The surface in question belongs to an acylphosphatase from Lactobacillaceae, and spans a stretch of beta sheet and the side of a neighbouring helix. The binder is a 126-residue nanobody, numbered sequentially along its chain rather than by an antibody scheme. Every structure and binding effect described here is computed, and none has been measured.

Target sequence: MLNYLILVSGRVQGVGFRYFTWQLAKDAGLMGTVRNLDDGRVEIVAQGPAKALRQFLFSIKAGPSPYAKVTKVQVKEQNLADFSSFEITN

Starting nanobody: EVQLVESGGGLVQPGGSLRLSCAASGRTDSVYTMAWFRQAPGQEREFVAGIILIFGNTLYADSVRGRFTNSRDNSKNTLYLQMNSLRAEDTAVYYCAAGRSFDYPLSFRASDLDYWGQGTLVTVSS

Predicted complex (target, then binder):
């Protein structure tokens, strides 16, 4: 079980990116959150098995469509947290 | 919880080749980057080559581009550095390093790497 803070830069707000992230996380059995940041980035906290997280990160980098463009991904491991679901939090 | 063991260093003449190996063990599932750094006597440790494991992107220092090649064997959790056309200035202790965080596009700073091997000496001398 690992926990990653993931910061995604690019054309990622207002393009369905949070919904894409939520669906991908649920399908992978990951817990955590996704939200828009005031600086235009998307913040994801994802917790789960290492293999699921690696596959999740690959899909996040690829993005959901030609209109969502990921230009930077920053990933940092965090301590495990108490989650019961994966939620969009704003 | 990740251990890195380098091997393959030695004495070689200018123009020769060596292949370094870095075997990773322990909780390697949490390793997203691996890199080679080197340190010559009286010098700061410098970046040589690195890779983001899940994306396959590689980066090389300008001083080694075209002469050194990273490759890996995922089945053995091993990173290789093929060093060709060696020069006296390549003499250094070579360190393998691994990180649990990364930026894409890729940059490598020693301070961002979480795990380090003990190093293997490469001497290029006639």
């Amino acid at each position: 079980m690992l926990n990653y803070l993931i910061l995604v830069s690019g054309r990622v707000q207002g393009v369905g990116f949070r919904y894409f992230t939520w669906q991908l996380a649920k399908d992978a059995g990951l817990m955590g959150t996704v939200r828009n940041l005031d600086d235009g980035r998307v913040e994801i906290v994802a917790q789960g098995p290492a293999k699921a997280l690696r596959q999740f990160l690959f899909s996040i980098k690829a993005g959901p469509s030609p209109y969502a463009k990921v230009t930077k991904v920053q990933v940092k491991e965090q301590n495990l947290a108490d989650f019961s679901s994966f939620e969009i939090t704003n | 919880e990740v251990q890195l063991v380098e091997s393959g260093g030695g004495l070689v003449q200018p123009g020769g080749s060596l292949r370094l190996s870095c075997a990773a063990s322990g909780r390697t599932d949490s390793v997203y980057t691996m890199a080679w750094f080197r340190q010559a006597p009286g010098q700061e440790r410098e970046f040589v080559a690195g890779i983001i494991l899940i994306f396959g992107n590689t980066l090389y220092a300008d001083s080694v581009r075209g002469r050194f090649t990273n490759s890996r064997d995922n089945s053995k959790n091993t990173l290789y550095l093929q060093m060709n056309s060696l020069r006296a200035e390549d003499t250094a202790v070579y360190y393998c390093a691994a990180g649990r965080s990364f930026d894409y596009p890729l940059s490598f700073r020693a301070s961002d790497l979480d795990y380090w091997g003990q190093g293997t000496l490469v001497t290029v001398s006639s």

The starting design has no reliable modelled position on the target. Each variant makes one substitution in the incumbent, the best design so far, and is compared with it.

## Variant 1: position 104

Problem: What happens on changing the binder's tyrosine 104 to arginine, in CDR3?

Solution: The variant is a poorer predicted binder. An aromatic ring gives way to a flexible, positively charged side chain, but neither design docks convincingly, so contacts cannot explain the loss. Tyr104 stays.

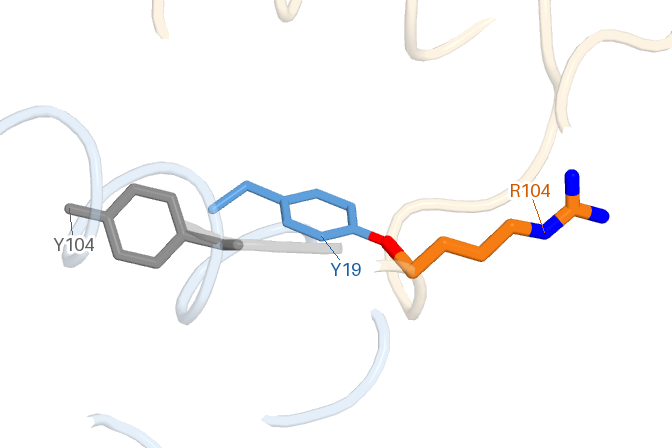
Tyrosine 104 to arginine near target Tyr19, with the old binder laid onto the new pose; the old side chain is gray, the new one orange and target residues blue. Each close-up shows one of several predicted models, with close polar atoms joined by dashes; the text goes by what most predictions agree on, which may be fewer bonds.

## Variant 2: position 101

Problem: How does serine 101 to aspartate, also in CDR3, fare?

Solution: It is predicted to bind worse. The substitution adds a negative charge, but with the placement uncertain both before and after, there is no contact to blame. The starting design remains the incumbent.

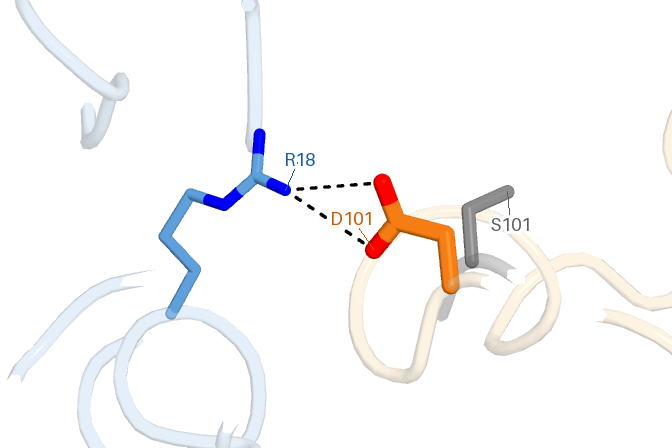
Serine 101 to aspartate near target Arg18, with the old binder laid onto the new pose.

## Variant 3: position 32

Problem: In CDR1, what follows from tyrosine 32 to isoleucine?

Solution: This variant comes out ahead in the prediction and becomes the incumbent. The nanobody now has a credible pose, in which Ile32 grazes the target's Tyr4 and Val75. Such light contact explains little alone, so removing the bulky tyrosine may be what lets the binder settle against the sheet.

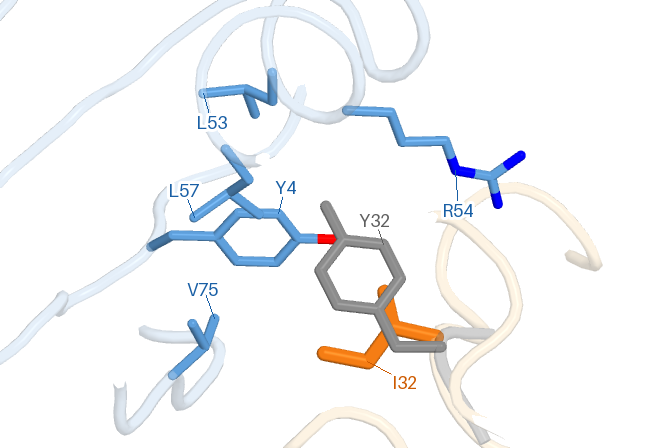
Tyrosine 32 to isoleucine, with target Tyr4, Leu53, Arg54, Leu57 and Val75.

## Variant 4: position 55

Problem: What does phenylalanine 55 to proline do in CDR2?

Solution: The variant is far less likely to bind, by the model. Phe55 rests against Leu57, Phe58 and Lys61 on the target's helix, whereas the proline variant has no dependable pose. Proline offers much less nonpolar surface and restricts the backbone, and either could be responsible. Phe55 is kept.

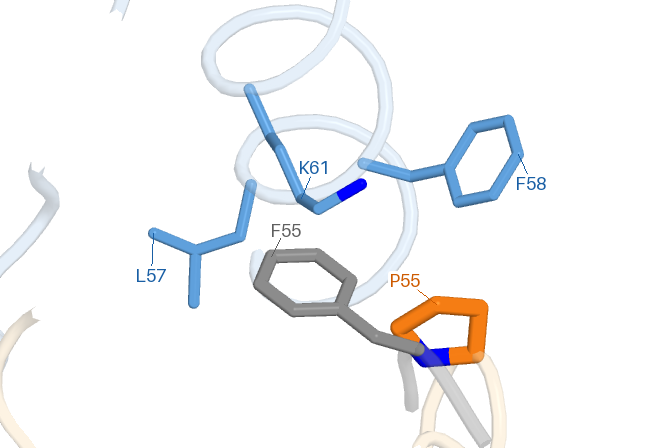
Phenylalanine 55 to proline, with the variant laid onto the earlier pose beside target Leu57, Phe58 and Lys61.

## Variant 5: position 54

Problem: Next door, what is the effect of isoleucine 54 to leucine?

Solution: Predicted binding is about the same. Ile54 lies against the target's Arg54 and Leu57, while leucine keeps Arg54 and exchanges Leu57 for Tyr4. Elsewhere, the binder's Ser30 gains packing on target Glu77, and its Phe55 loses target Lys61. These shifts seem to cancel, and the incumbent keeps Ile54.

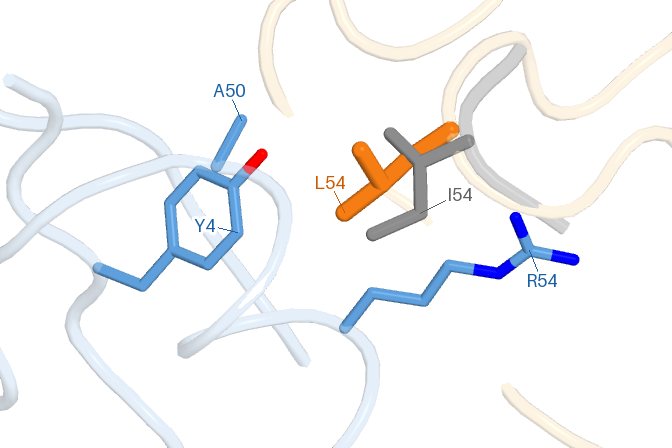
Isoleucine 54 to leucine near target Tyr4, Ala50 and Arg54, with the old binder laid onto the new pose.

## Variant 6: position 101

Problem: How does the model judge serine 101 to valine?

Solution: It predicts worse binding. Ser101 sits against the target's Lys76, and with valine the complex can no longer be placed with confidence. Replacing a small polar side chain with a branched, nonpolar one may crowd this spot. Serine stays.

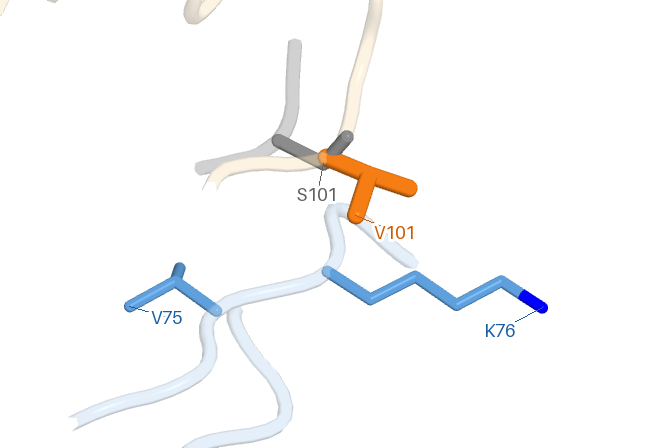
Serine 101 to valine, with target Val75 and Lys76.

## Variant 7: position 105

Problem: Further along CDR3, what comes of proline 105 to leucine?

Solution: The result is a much poorer predicted binder. Pro105 leans on the target's Lys72, and the leucine variant finds no convincing pose. Proline's ring limits backbone rotation, so it may be holding the loop in shape. The incumbent stands.

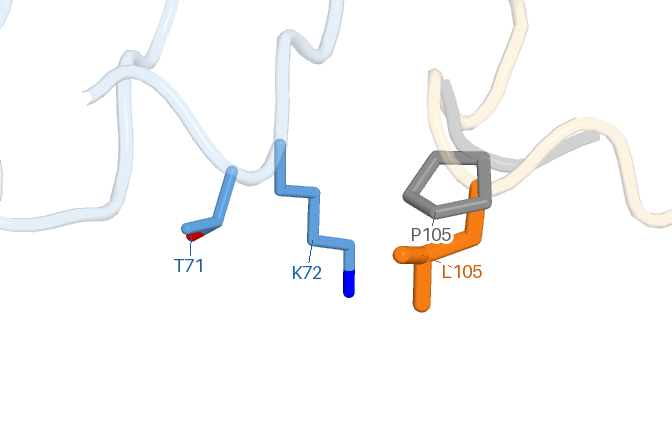
Proline 105 to leucine, with target Thr71 and Lys72.

## Variant 8: position 30

Problem: What about serine 30 to lysine, in CDR1?

Solution: The variant is predicted to bind far better and takes over as incumbent, carrying Ile32 with it. Ser30 only brushes the target's Leu2 and Glu77. Lys30 packs against Glu77 and forms a salt bridge with it. Closer packing and charge pairing arrive together, so this comparison cannot separate their contributions.

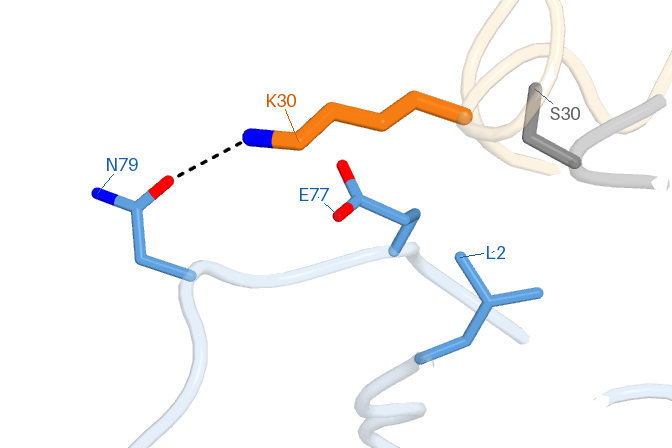
Serine 30 to lysine, with target Leu2, Glu77 and Asn79.

## Variant 9: position 55

Problem: How does phenylalanine 55 to lysine compare?

Solution: It comes out far behind in the prediction. Lys55 still touches the target's Phe58 but gives up Leu57 and Lys61, and new contact between binder Ile54 and target Tyr4 does not compensate. A slender, charged chain probably covers this largely nonpolar patch poorly, and may be repelled by Lys61. Phe55 remains.

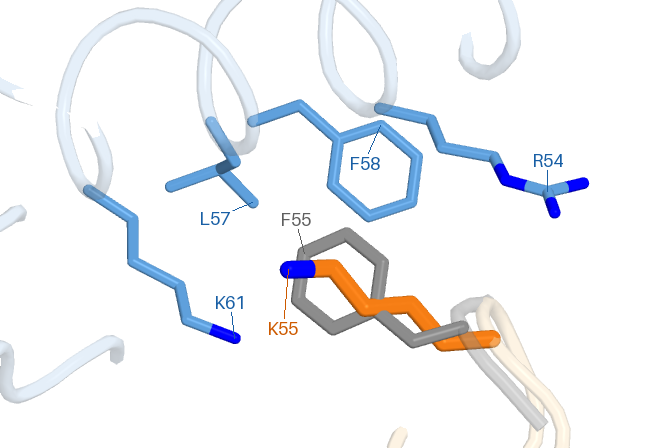
Phenylalanine 55 to lysine, with target Arg54, Leu57, Phe58 and Lys61.

## Variant 10: position 101

Problem: Where does serine 101 to isoleucine leave the design?

Solution: The design is less likely to bind, by the model, so Ser101 is retained. Both residues lie against the target's Lys76, leaving no lost contact to explain the result. Aspartate, valine and isoleucine are all larger than serine and lack its hydroxyl, which suggests that its size or that group matters.

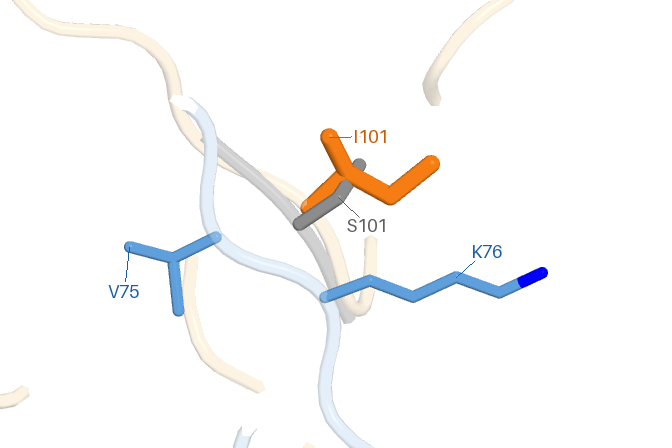
Serine 101 to isoleucine, with target Val75 and Lys76.

## Variant 11: position 30

Problem: What changes with lysine 30 to valine?

Solution: The prediction is essentially level, and Lys30 stays. Valine cannot form the salt bridge to the target's Glu77, but it still packs against that residue. Since it matches lysine without any charge, the earlier gain over serine may owe more to packing than to the ion pair.

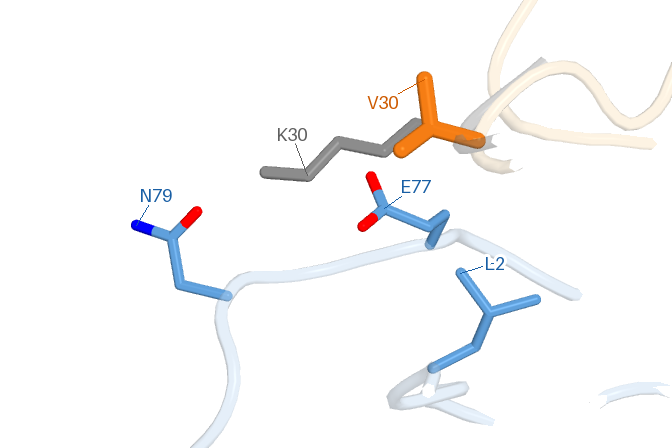
Lysine 30 to valine, with target Leu2, Glu77 and Asn79.

## Variant 12: position 104

Problem: What is the consequence of tyrosine 104 to proline?

Solution: This variant is predicted to bind far worse and is set aside. Tyr104 rests on the target's Lys61, and its backbone hydrogen-bonds to the backbone of target Val73. With proline, no reliable pose remains. Proline has no amide hydrogen to donate and fits poorly into paired strands, so it plausibly disrupts that backbone link.

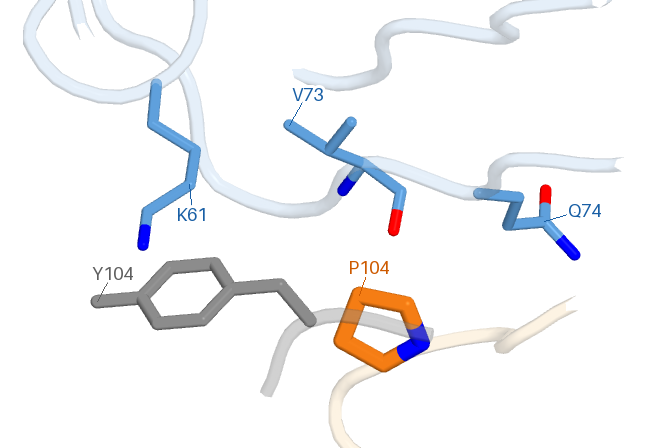
Tyrosine 104 to proline, with the variant laid onto the earlier pose beside target Lys61, Val73 and Gln74.

## Variant 13: position 105

Problem: With Lys30 now in the binder, how does proline 105 to leucine fare?

Solution: Again it is a far poorer predicted binder, and Pro105 stays. Proline's contact with the target's Lys72 disappears, and leucine makes no lasting contact of its own. The binder's Tyr104 also loses its backbone hydrogen bond to target Val73, supporting the idea that this proline positions its neighbour.

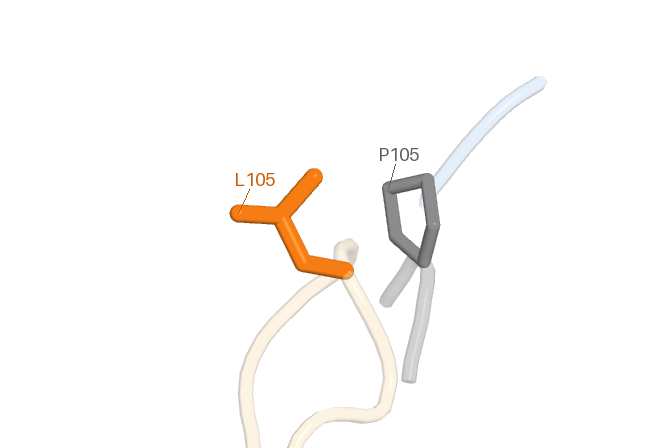
Proline 105 to leucine, with the old binder laid onto the new pose and no target residue near enough to draw.

## Variant 14: position 32

Problem: What does isoleucine 32 to leucine bring?

Solution: The variant is more likely to bind, by the model, and is the new incumbent. Ile32 by now packs against the target's Tyr4 and Glu77, whereas Leu32 meets Tyr4 and Val75. The binder's Ile54 also gains contact with Tyr4. Leucine is the same size but branches further from the backbone, which may fit this nonpolar part of the sheet more snugly.

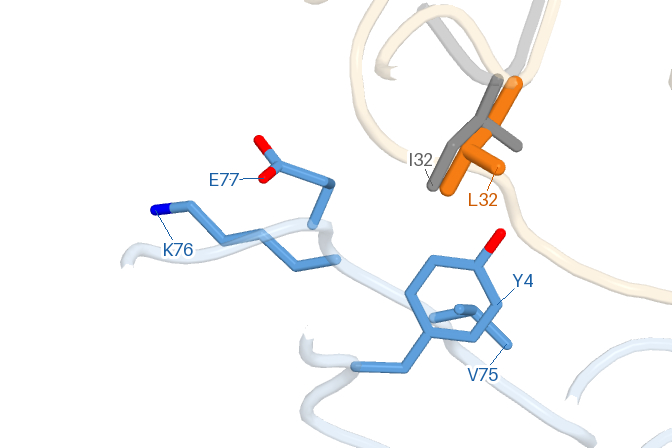
Isoleucine 32 to leucine, with target Tyr4, Val75, Lys76 and Glu77.

## Variant 15: position 55

Problem: What results from phenylalanine 55 to isoleucine?

Solution: The variant is predicted to bind worse, though the drop is milder than with proline or lysine. Ile55 holds on to the target's Phe58 but loses Leu57 and Lys61. Hydrophobicity alone seems insufficient, and spanning this helix face probably takes the breadth of a ring. The incumbent keeps Phe55.

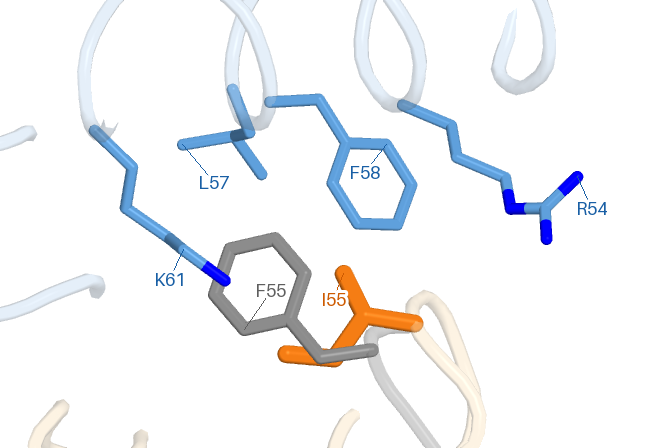
Phenylalanine 55 to isoleucine, with target Arg54, Leu57, Phe58 and Lys61.

## Variant 16: position 32

Problem: How does leucine 32 to phenylalanine turn out?

Solution: It falls far behind in the prediction, so Leu32 stays. Leucine nestles against the target's Tyr4 and Val75, but phenylalanine leaves the binder without a trustworthy pose, as with the original tyrosine. The likely lesson is that this space admits an aliphatic side chain but is too tight for an aromatic ring.

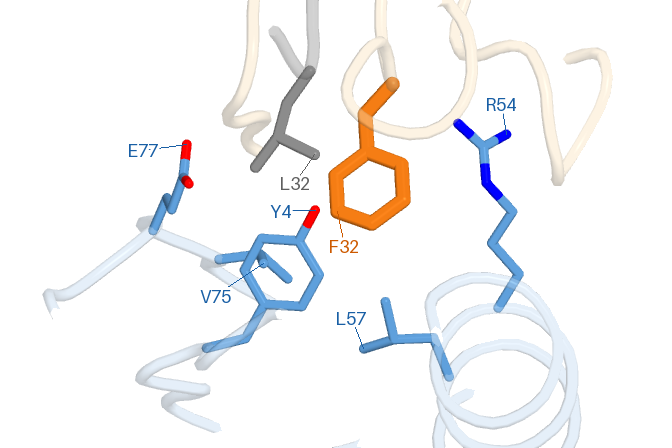
Leucine 32 to phenylalanine, with target Tyr4, Arg54, Leu57, Val75 and Glu77.

## Variant 17: position 106

Problem: In CDR3, what is the effect of leucine 106 to proline?

Solution: The variant is a better predicted binder and replaces the incumbent. Neither residue stays in contact with the target, and the binder's Pro105 even loses its packing on target Lys72, so contacts do not account for the gain. A second consecutive proline may stiffen the loop in a useful shape.

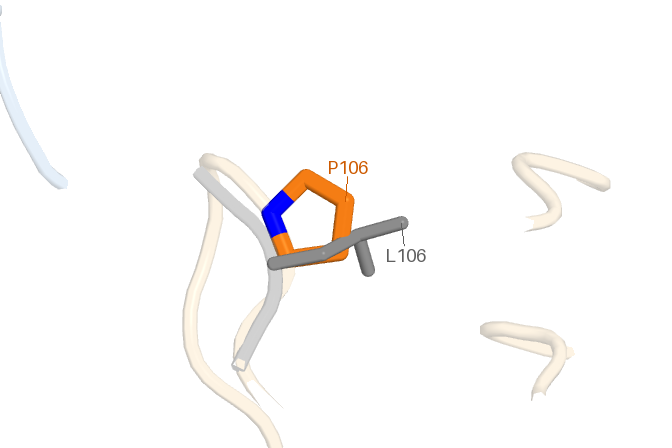
Leucine 106 to proline, with no target residue near enough to draw.

## Variant 18: position 104

Problem: What happens with tyrosine 104 to aspartate?

Solution: Predicted binding is roughly unchanged, and Tyr104 is kept. Aspartate replaces packing on the target's Lys61 with a salt bridge and preserves the backbone hydrogen bond to target Val73. The binder's Asp103 gains a hydrogen bond to target Gln74, and its Pro105 regains target Lys72, without net benefit. A ring or a negative charge evidently suits Lys61. Like-charge repulsion might explain arginine's earlier loss, though that variant has no reliable pose to check.

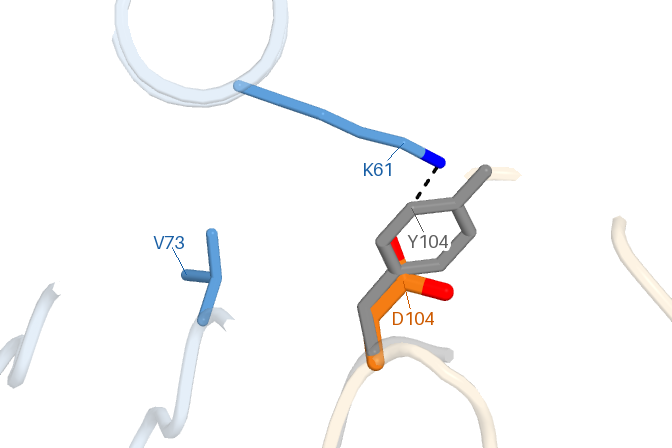
Tyrosine 104 to aspartate, with target Lys61 and Val73.

## What this target wants

The best design overall is variant 17, which carries serine 30 to lysine, tyrosine 32 to leucine (by way of isoleucine) and leucine 106 to proline. It is predicted to bind far better than the start, with a confidently modelled interface.

Final nanobody: EVQLVESGGGLVQPGGSLRLSCAASGRTDKVLTMAWFRQAPGQEREFVAGIILIFGNTLYADSVRGRFTNSRDNSKNTLYLQMNSLRAEDTAVYYCAAGRSFDYPPSFRASDLDYWGQGTLVTVSS

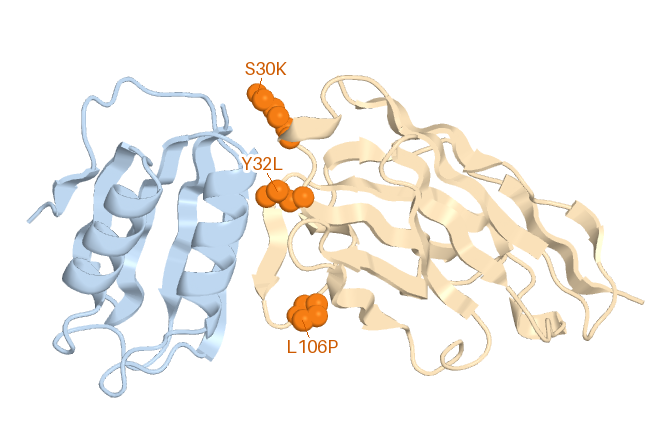
The whole final complex, with the target pale blue, the binder pale orange and side chains that differ from the start as orange spheres.

The predictions favor a CDR3 that runs alongside the target's strand, with the binder's Arg100, Phe102 and Tyr104 making backbone hydrogen bonds to target Glu77, Val75 and Val73, respectively. Arg100 also forms a salt bridge with Glu77, Phe102 packs on Val75, and the binder's Asp103 lies against target Lys72, although no variant tests these side chains. Position 101 does best with a small serine beside target Lys76, and 104 accepts tyrosine or aspartate facing target Lys61. Prolines are favored at 105 and 106, probably for loop shape.

In CDR2, the predictions favor a broad phenylalanine ring at 55, across the target's Leu57, Phe58 and Lys61, and either isoleucine or leucine at 54, against target Arg54 and Tyr4. In CDR1, they favor leucine at 32, against target Tyr4, and a residue at 30 that packs on target Glu77, with lysine and valine serving about equally.

The choices to avoid, by the model, are aromatic rings at 32, proline, lysine or isoleucine at 55, aspartate or branched nonpolar side chains at 101, arginine or proline at 104, and leucine at 105.